The target is the winged helix domain-containing protein DprA from Hydrogenophaga, possibly shown here as a single domain. DprA proteins help bacteria take up DNA during natural transformation.

Target sequence: MLYTKTPQAWSTLPHPDVLGREAHTVILMANGRRSLRELSLLIGSDVTDLAFELCESGYLQPAAPAAQEQLLNE

The binder is a nanobody of 116 residues, and each chain is numbered sequentially as shown.

Starting binder sequence: EVQLVESGGGLVQAGGSLRLFCAASGFTVSDYNIAWLRQAPGKRREWVALISTKGRALYADSVKDRFTISRDNAKNTVSLQMNSLKPEDTAIYFCARLEGPRYDLWGQGTQVTVSS

The predicted pose of the binder on its target:
Amino acid sequence: MLYTKTPQAWSTLPHPDVLGREAHTVILMANGRRSLRELSLLIGSDVTDLAFELCESGYLQPAAPAAQEQLLNE
Amino acid sequence: EVQLVESGGGLVQAGGSLRLFCAASGFTVSDYNIAWLRQAPGKRREWVALISTKGRALYADSVKDRFTISRDNAKNTVSLQMNSLKPEDTAIYFCARLEGPRYDLWGQGTQVTVSS
Repeated sequence: MLYTKTPQAWSTLPHPDVLGREAHTVILMANGRRSLRELSLLIGSDVTDLAFELCESGYLQPAAPAAQEQLLNE
Repeated sequence: EVQLVESGGGLVQAGGSLRLFCAASGFTVSDYNIAWLRQAPGKRREWVALISTKGRALYADSVKDRFTISRDNAKNTVSLQMNSLKPEDTAIYFCARLEGPRYDLWGQGTQVTVSS
């Protein structure tokens, strides 16, 4: 599953203190083109549960189907 | 026992104002980020506003400049001043506590109805 930022997430980017450093970094790096495995490698820890919580709380959303199909074909 | 209780909802005409209150018990409200969310009939729950532990206020674009979130530490409450209300603001409004990125405590909600 690929994730991208919601409007709620964009409001938090200037203020890393709101969600804390790890959550802020996950949101910053979620660009619709990175898998959870790739995000975890870039961040240096398994962020699967954190990404799920961010999605449930409305900071991340699944990337559009067209973007996901494009990544899979590359 | 930890609890959030919303109040201040009601019926108001378009263009009017309401002030919602979120009373916290069992914890200190300034130790957590507190958010307001709303759910209209047949729609998903959406984020409205958040006040951080440092007092920073954030708003959804749809309510920016019309709504103001604030915190009263002496009363252990968070409030949402809603001005220039529109029928589209009709929803059940919830306050919620964040632990990190997770909403871990919810109120029961208060109904806001804006008539045209």

The structures and effects below all come from a structural model; they are likely predictions, and none has been tested by experiment.

The site on the target combines helix residues (Q8, S11, T12, L50, E53, L54 and S57) with loop residues (H15, D17, V18, L19 and Y59). It offers greasy patches, polar groups and an acidic residue, D17.

In the starting binder, N33 in CDR1 hydrogen-bonds through its side chain to the backbone of the target's V18. Framework W47 lies against Q8. In CDR2, L50 rests on V18, K54 on D17, and L58 on T12, H15 and V18, while R56 both hydrogen-bonds to H15 and packs against it. In CDR3, P101 sits against the target's L50 and L54 and makes a backbone hydrogen bond to S57. Y103 hydrogen-bonds to Q8 and packs on S57. This binder is the first working design, and a variant replaces it only if its predicted affinity is higher.

A variant of the working design carries the mutation L50→R in CDR2. Is predicted affinity higher or lower?

Result: Predicted affinity decreases, so the working design stays. The binder's L50 packs on the target's V18, whereas the model cannot place R50 with confidence. A likely reason is that a charged side chain suits greasy V18 poorly.

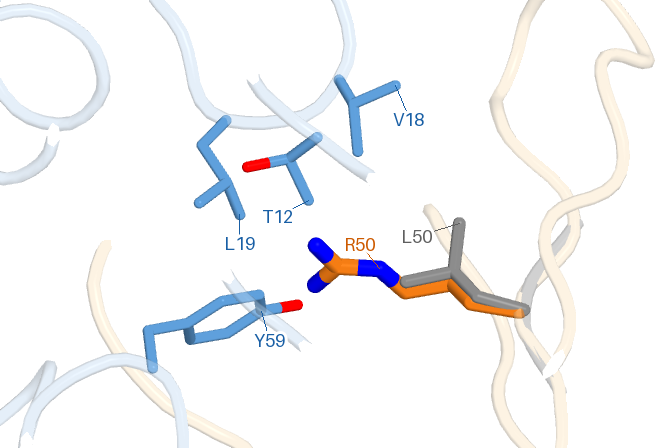
L50→R with the old side chain in gray, the new one in orange and the target's T12, V18, L19 and Y59 in blue, laid onto the earlier design's pose. Dashes in these pictures mark polar contacts in a single prediction; some don't hold up in repeat predictions, and the text doesn't count them.

What does the CDR3 mutation P101→M do to the working design?

Result: This variant also shows a decrease in predicted affinity and is set aside. P101 lies against the target's L50 and L54 and hydrogen-bonds to S57 through its backbone; M101 has no reliable placement. Methionine is greasy too, so lost hydrophobicity is not an obvious cause. Its greater flexibility may be.

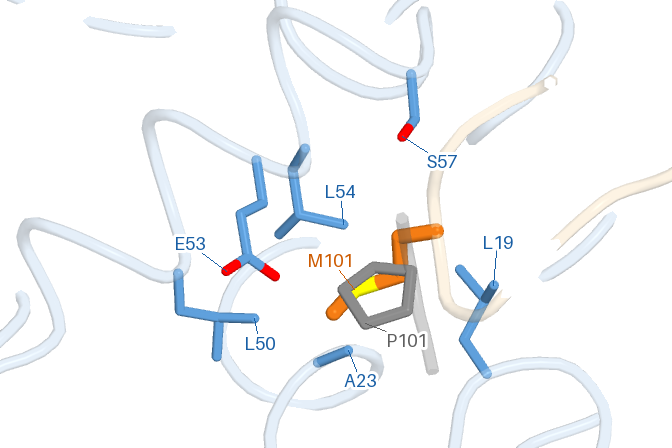
P101→M beside the target's L19, A23, L50, E53, L54 and S57.

Y103, near the end of CDR3, becomes histidine: Y103→H. How does the variant compare?

Result: Predicted affinity decreases, and Y103 is retained. Y103 hydrogen-bonds to Q8 and packs on S57, and neither contact is confidently modelled for H103. Histidine is aromatic and polar as well, but smaller, which may leave it less able to fill this spot.

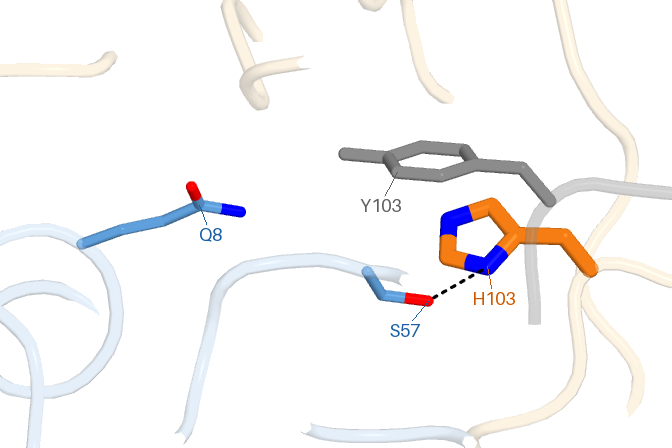
Y103→H beside the target's Q8 and S57.

The next variant combines N33→D in CDR1 with A57→T and L58→N in CDR2. Does the trio help or hurt?

Result: It hurts: predicted affinity decreases and none of the three is kept. N33 loses its bond to the V18 backbone, and L58 loses its packing on T12, H15 and V18. A57 had no steady contact to lose. None of the new residues is placed confidently. Putting polar N58 against a partly greasy surface may contribute, but the mutations came together and the blame cannot be divided.

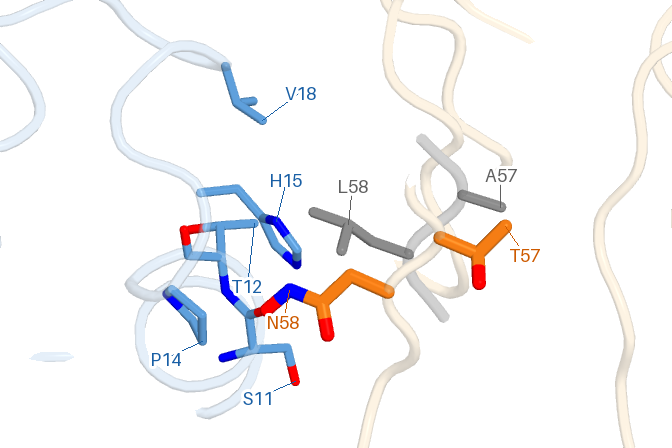
L58→N and A57→T beside the target's S11, T12, P14, H15 and V18.

Suppose N33 in CDR1 is exchanged for a large aromatic residue, N33→W. What happens?

Result: The model predicts lower affinity, and the working design is unchanged. The hydrogen bond from N33 to the V18 backbone disappears, and W33 finds no dependable position. Tryptophan is probably too bulky for a place that holds a small polar side chain.

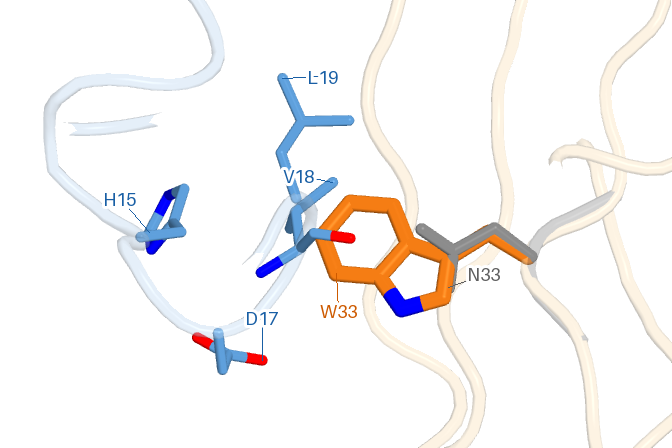
N33→W beside the target's H15, D17, V18 and L19, laid onto the earlier design's pose.

Now L50→D and L58→D in CDR2 are joined by Y103→A in CDR3. Which way does predicted affinity move?

Result: It decreases, and all three mutations are dropped. The packing of L50 on V18, the packing of L58 on T12, H15 and V18, and Y103's contacts with Q8 and S57 all give way to residues without a confident pose. Two acidic groups on a largely greasy patch and the loss of an aromatic ring are plausible causes, though the variant does not separate them.

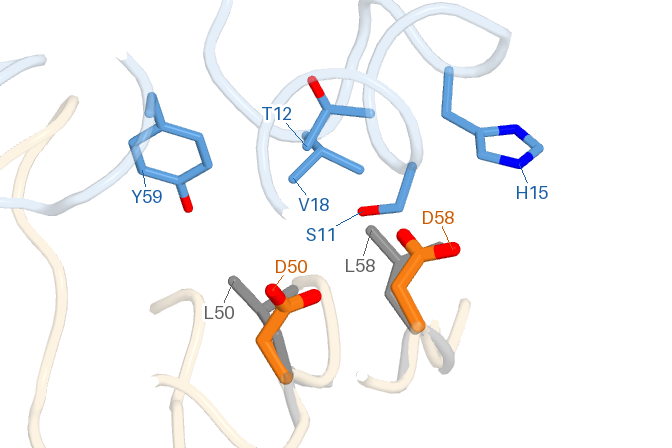
L58→D and L50→D beside the target's S11, T12, H15, V18 and Y59, laid onto the earlier design's pose.

G100 in CDR3 has no side chain. What if it gains an acidic one, G100→D?

Result: Predicted affinity decreases, and G100 stays. The glycine only grazes the target's L19, so little contact is there to lose, yet D100 is not confidently placed. The added bulk and charge beside a greasy leucine may be what the site tolerates badly.

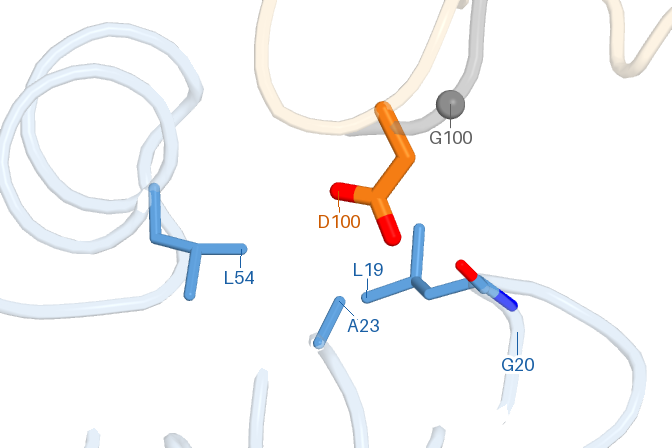
G100→D beside the target's L19, G20, A23 and L54, laid onto the earlier design's pose.

A variant changes CDR2 in three places: K54→S, R56→K and L58→I. Better or worse than the working design?

Result: Better: predicted affinity increases, and all three mutations enter the working design. S54 makes only slight contact with D17, where K54 had packed. K56 still packs on H15 but lacks R56's hydrogen bond. I58 keeps L58's contacts with T12, H15 and V18 and adds S11. That wider greasy contact may outweigh the losses, but this variant alone cannot credit any single mutation.

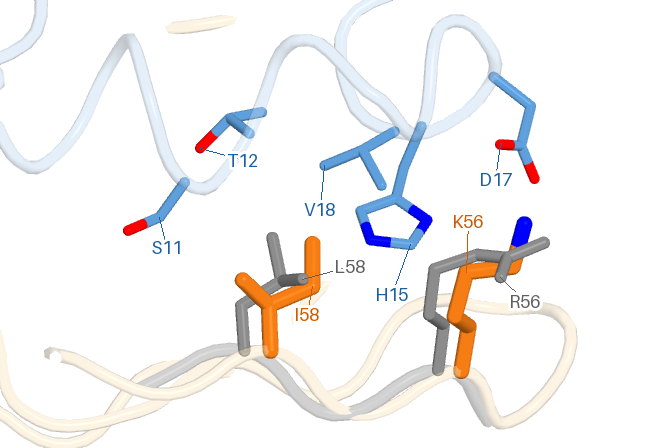
L58→I and R56→K beside the target's S11, T12, H15, D17 and V18.

With isoleucine now at 58, how does the slightly smaller valine compare, I58→V?

Result: Predicted affinity decreases, and I58 remains. V58 touches S11 and H15 but gives up T12 and V18. The binder's own Y59 gains a backbone hydrogen bond to S11, which does not make up the difference. Valine's smaller size probably explains the reduced contact.

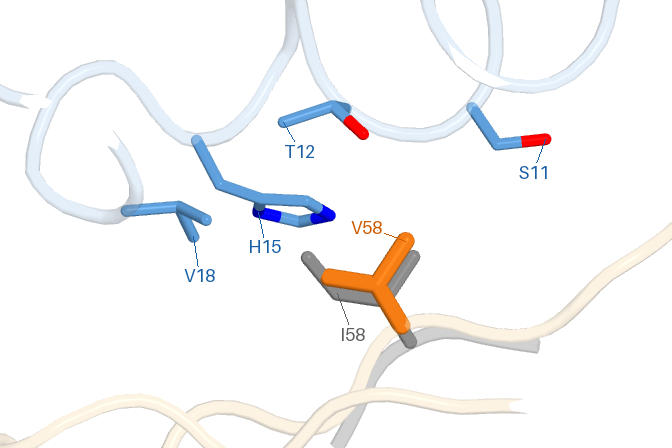
I58→V beside the target's S11, T12, H15 and V18.

The long, charged lysine at position 56 of CDR2 is replaced in K56→T. What is the effect?

Result: Predicted affinity increases, and T56 joins the working design. The contacts do not show why, since K56 and T56 both pack on H15. Threonine is shorter and uncharged, so a positive charge at least seems unnecessary here.

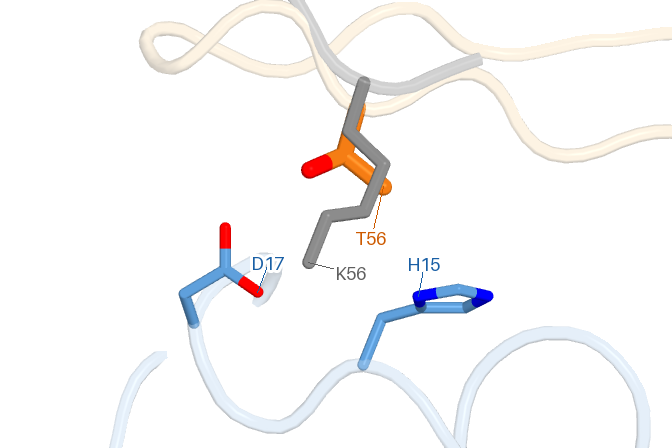
K56→T beside the target's H15 and D17.

Leucine and isoleucine have the same atoms in a different arrangement. Does I58→L matter in the current working design?

Result: It matters greatly: predicted affinity decreases by a large margin, and I58 stays. L58 still packs on T12, H15 and V18 but loses S11, and W47 loses its contact with S11 as well. Side-chain shape, rather than greasiness, is the likely difference, though the drop looks larger than these losses alone would suggest.

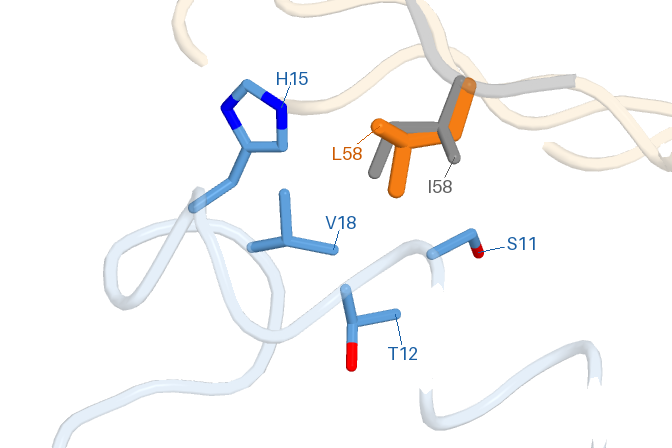
I58→L beside the target's S11, T12, H15 and V18.

What if N33 in CDR1 becomes long and positively charged, N33→R?

Result: There is a large decrease in predicted affinity, and the mutation is rejected. N33's hydrogen bond to the V18 backbone is lost, and R33 settles in no confident position. Arginine's length and charge probably suit this small polar spot badly.

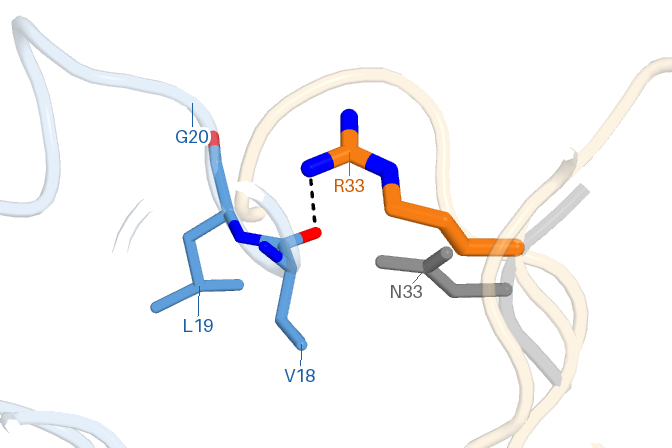
N33→R beside the target's V18, L19 and G20.

P101 in CDR3 is now replaced by a much larger residue, P101→W. Does the extra surface pay?

Result: No; predicted affinity decreases sharply, and P101 is retained. Yet W101 keeps the packing on L50 and L54 and the backbone bond to S57, and adds contacts with L19, A23 and the target's Y59. The contacts therefore do not explain the result. One possibility is that accommodating such bulk carries a cost that a contact list does not reveal.

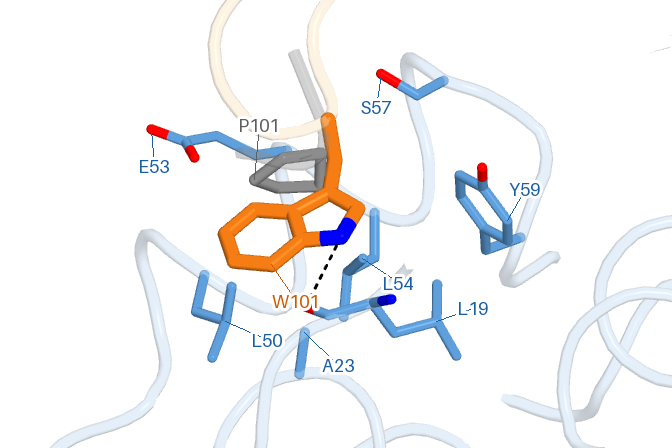
P101→W beside the target's L19, A23, L50, E53, L54, S57 and Y59.

Position 58 of CDR2 is tested with a polar side chain, I58→N. How does this variant fare?

Result: Far worse, with a large decrease in predicted affinity, so I58 stays. I58 packs on S11, T12, H15 and V18, while N58 cannot be placed confidently. A polar amide is likely a poor substitute for a greasy side chain here.

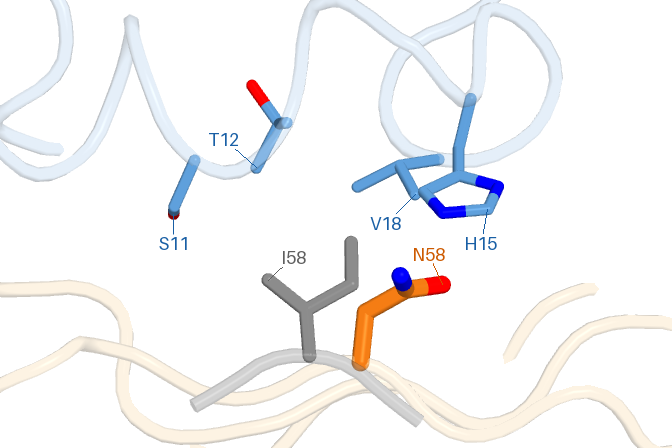
I58→N beside the target's S11, T12, H15 and V18.

Three CDR2 mutations come together: T53→V, T56→R and I58→L. What is their combined effect?

Result: Predicted affinity decreases strongly, and none is carried forward. R56 packs on H15 as T56 does and adds a hydrogen bond to it. Position 53 has no steady contact either way. L58 keeps T12 and V18 but loses S11 and H15. The drop fits that of I58→L alone, although the shares of the other two mutations remain unknown.

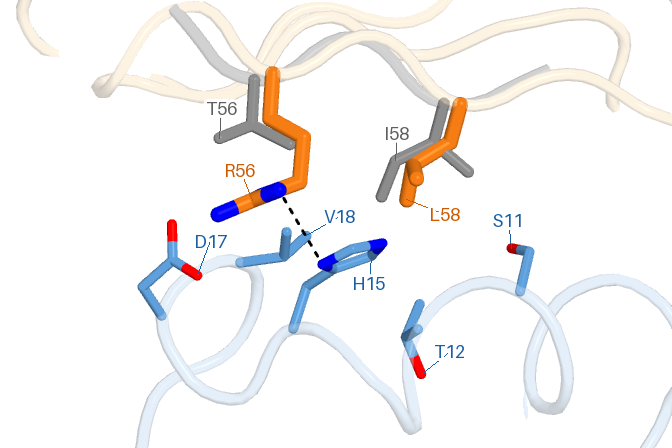
I58→L and T56→R beside the target's S11, T12, H15, D17 and V18.

Next come N33→K in CDR1, T56→S in CDR2 and Y103→A in CDR3. Does the working design improve?

Result: It does not; the model gives a large decrease in predicted affinity, and the working design stands. N33's bond to the V18 backbone, T56's packing on H15 and Y103's packing on S57 are all lost, with no confident pose for the replacements. Losing the aromatic ring and placing a charge at 33 may both hurt, but their effects cannot be separated.

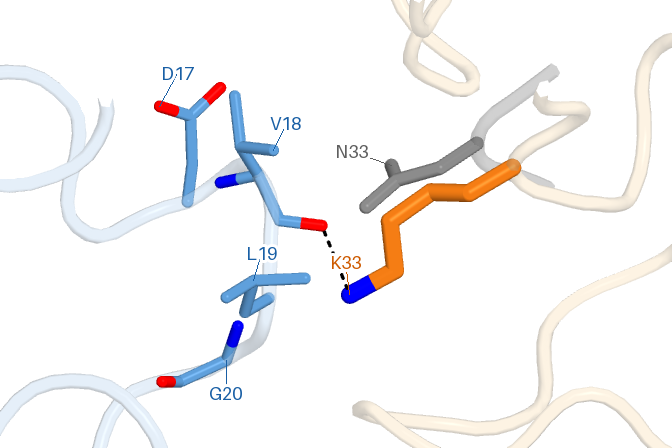
N33→K beside the target's D17, V18, L19 and G20.

L98, early in CDR3, becomes polar in L98→Q. What does this do?

Result: Predicted affinity increases, and Q98 is carried forward. L98 makes only marginal contact with the target's Y59, whereas Q98 hydrogen-bonds to it. P101 also gains packing on E53, and Y103 gains a hydrogen bond to Q8. A polar side chain able to bond with the tyrosine is a likely reason for the gain.

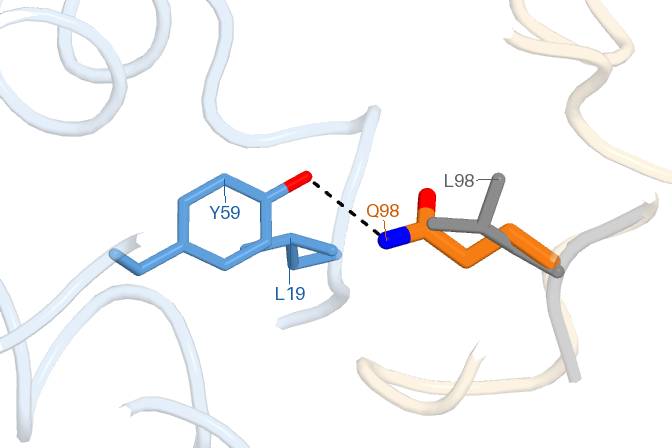
L98→Q beside the target's L19 and Y59.

N33 in CDR1 is exchanged for a longer, acidic residue, N33→E. Which way does the prediction go?

Result: Predicted affinity decreases by a large margin, and N33 is kept. E33 is placed and packs on V18, but the hydrogen bond to the V18 backbone is gone. Packing there apparently does not replace that bond.

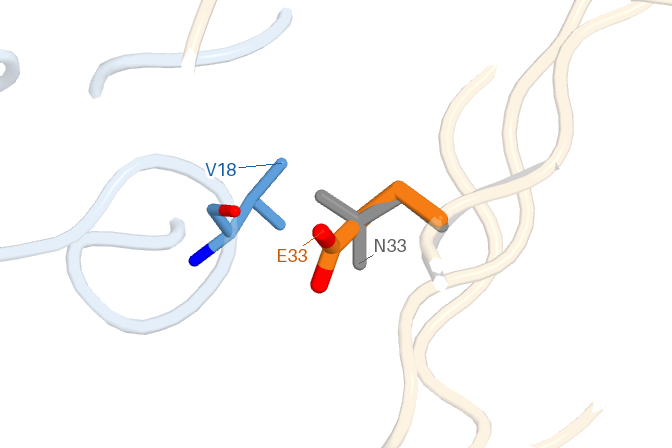
N33→E beside the target's V18.

The best design overall is therefore the working design that gained L98→Q. Compared with the start it carries K54→S, R56→T, L58→I and L98→Q, and its predicted affinity is far higher.

Final binder sequence: EVQLVESGGGLVQAGGSLRLFCAASGFTVSDYNIAWLRQAPGKRREWVALISTSGTAIYADSVKDRFTISRDNAKNTVSLQMNSLKPEDTAIYFCARQEGPRYDLWGQGTQVTVSS

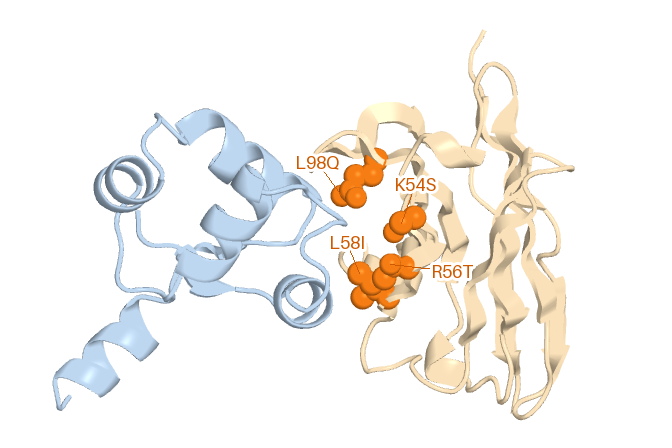
The whole final complex, with the target in pale blue, the binder in pale orange and the side chains that differ from the start as orange spheres.

What does this target want from a binder? At position 33, the predictions favor a small, neutral, polar asparagine that bonds to the V18 backbone. Every replacement tried loses that bond, and W, R and E each fail alone. At position 50, a greasy leucine suits V18, and arginine does not.

Position 58 calls for isoleucine, whose shape spans S11, T12, H15 and V18. Valine and leucine lose part of that contact, and asparagine has no confident pose. At 56, threonine against H15 is favored over lysine, for reasons the contacts leave open. Serine at 54 hydrogen-bonds to D17 in the final model, but it arrived with other mutations, so its own value is uncertain.

In CDR3, the predictions favor glutamine at 98 to bond with the target's Y59, and compact proline at 101 against L50, E53 and L54. They also favor tyrosine at 103, which reaches Q8 and S57; histidine is worse there, and alanine appears only in losing combinations. G100 is best left without an acidic side chain.

What to avoid, then, is charge at 33 or 50, bulk at 33 or 101, and polar residues at 58. More contact is not always better, as W101 shows. These lessons describe the model's preferences, and whether any of these designs binds remains unknown.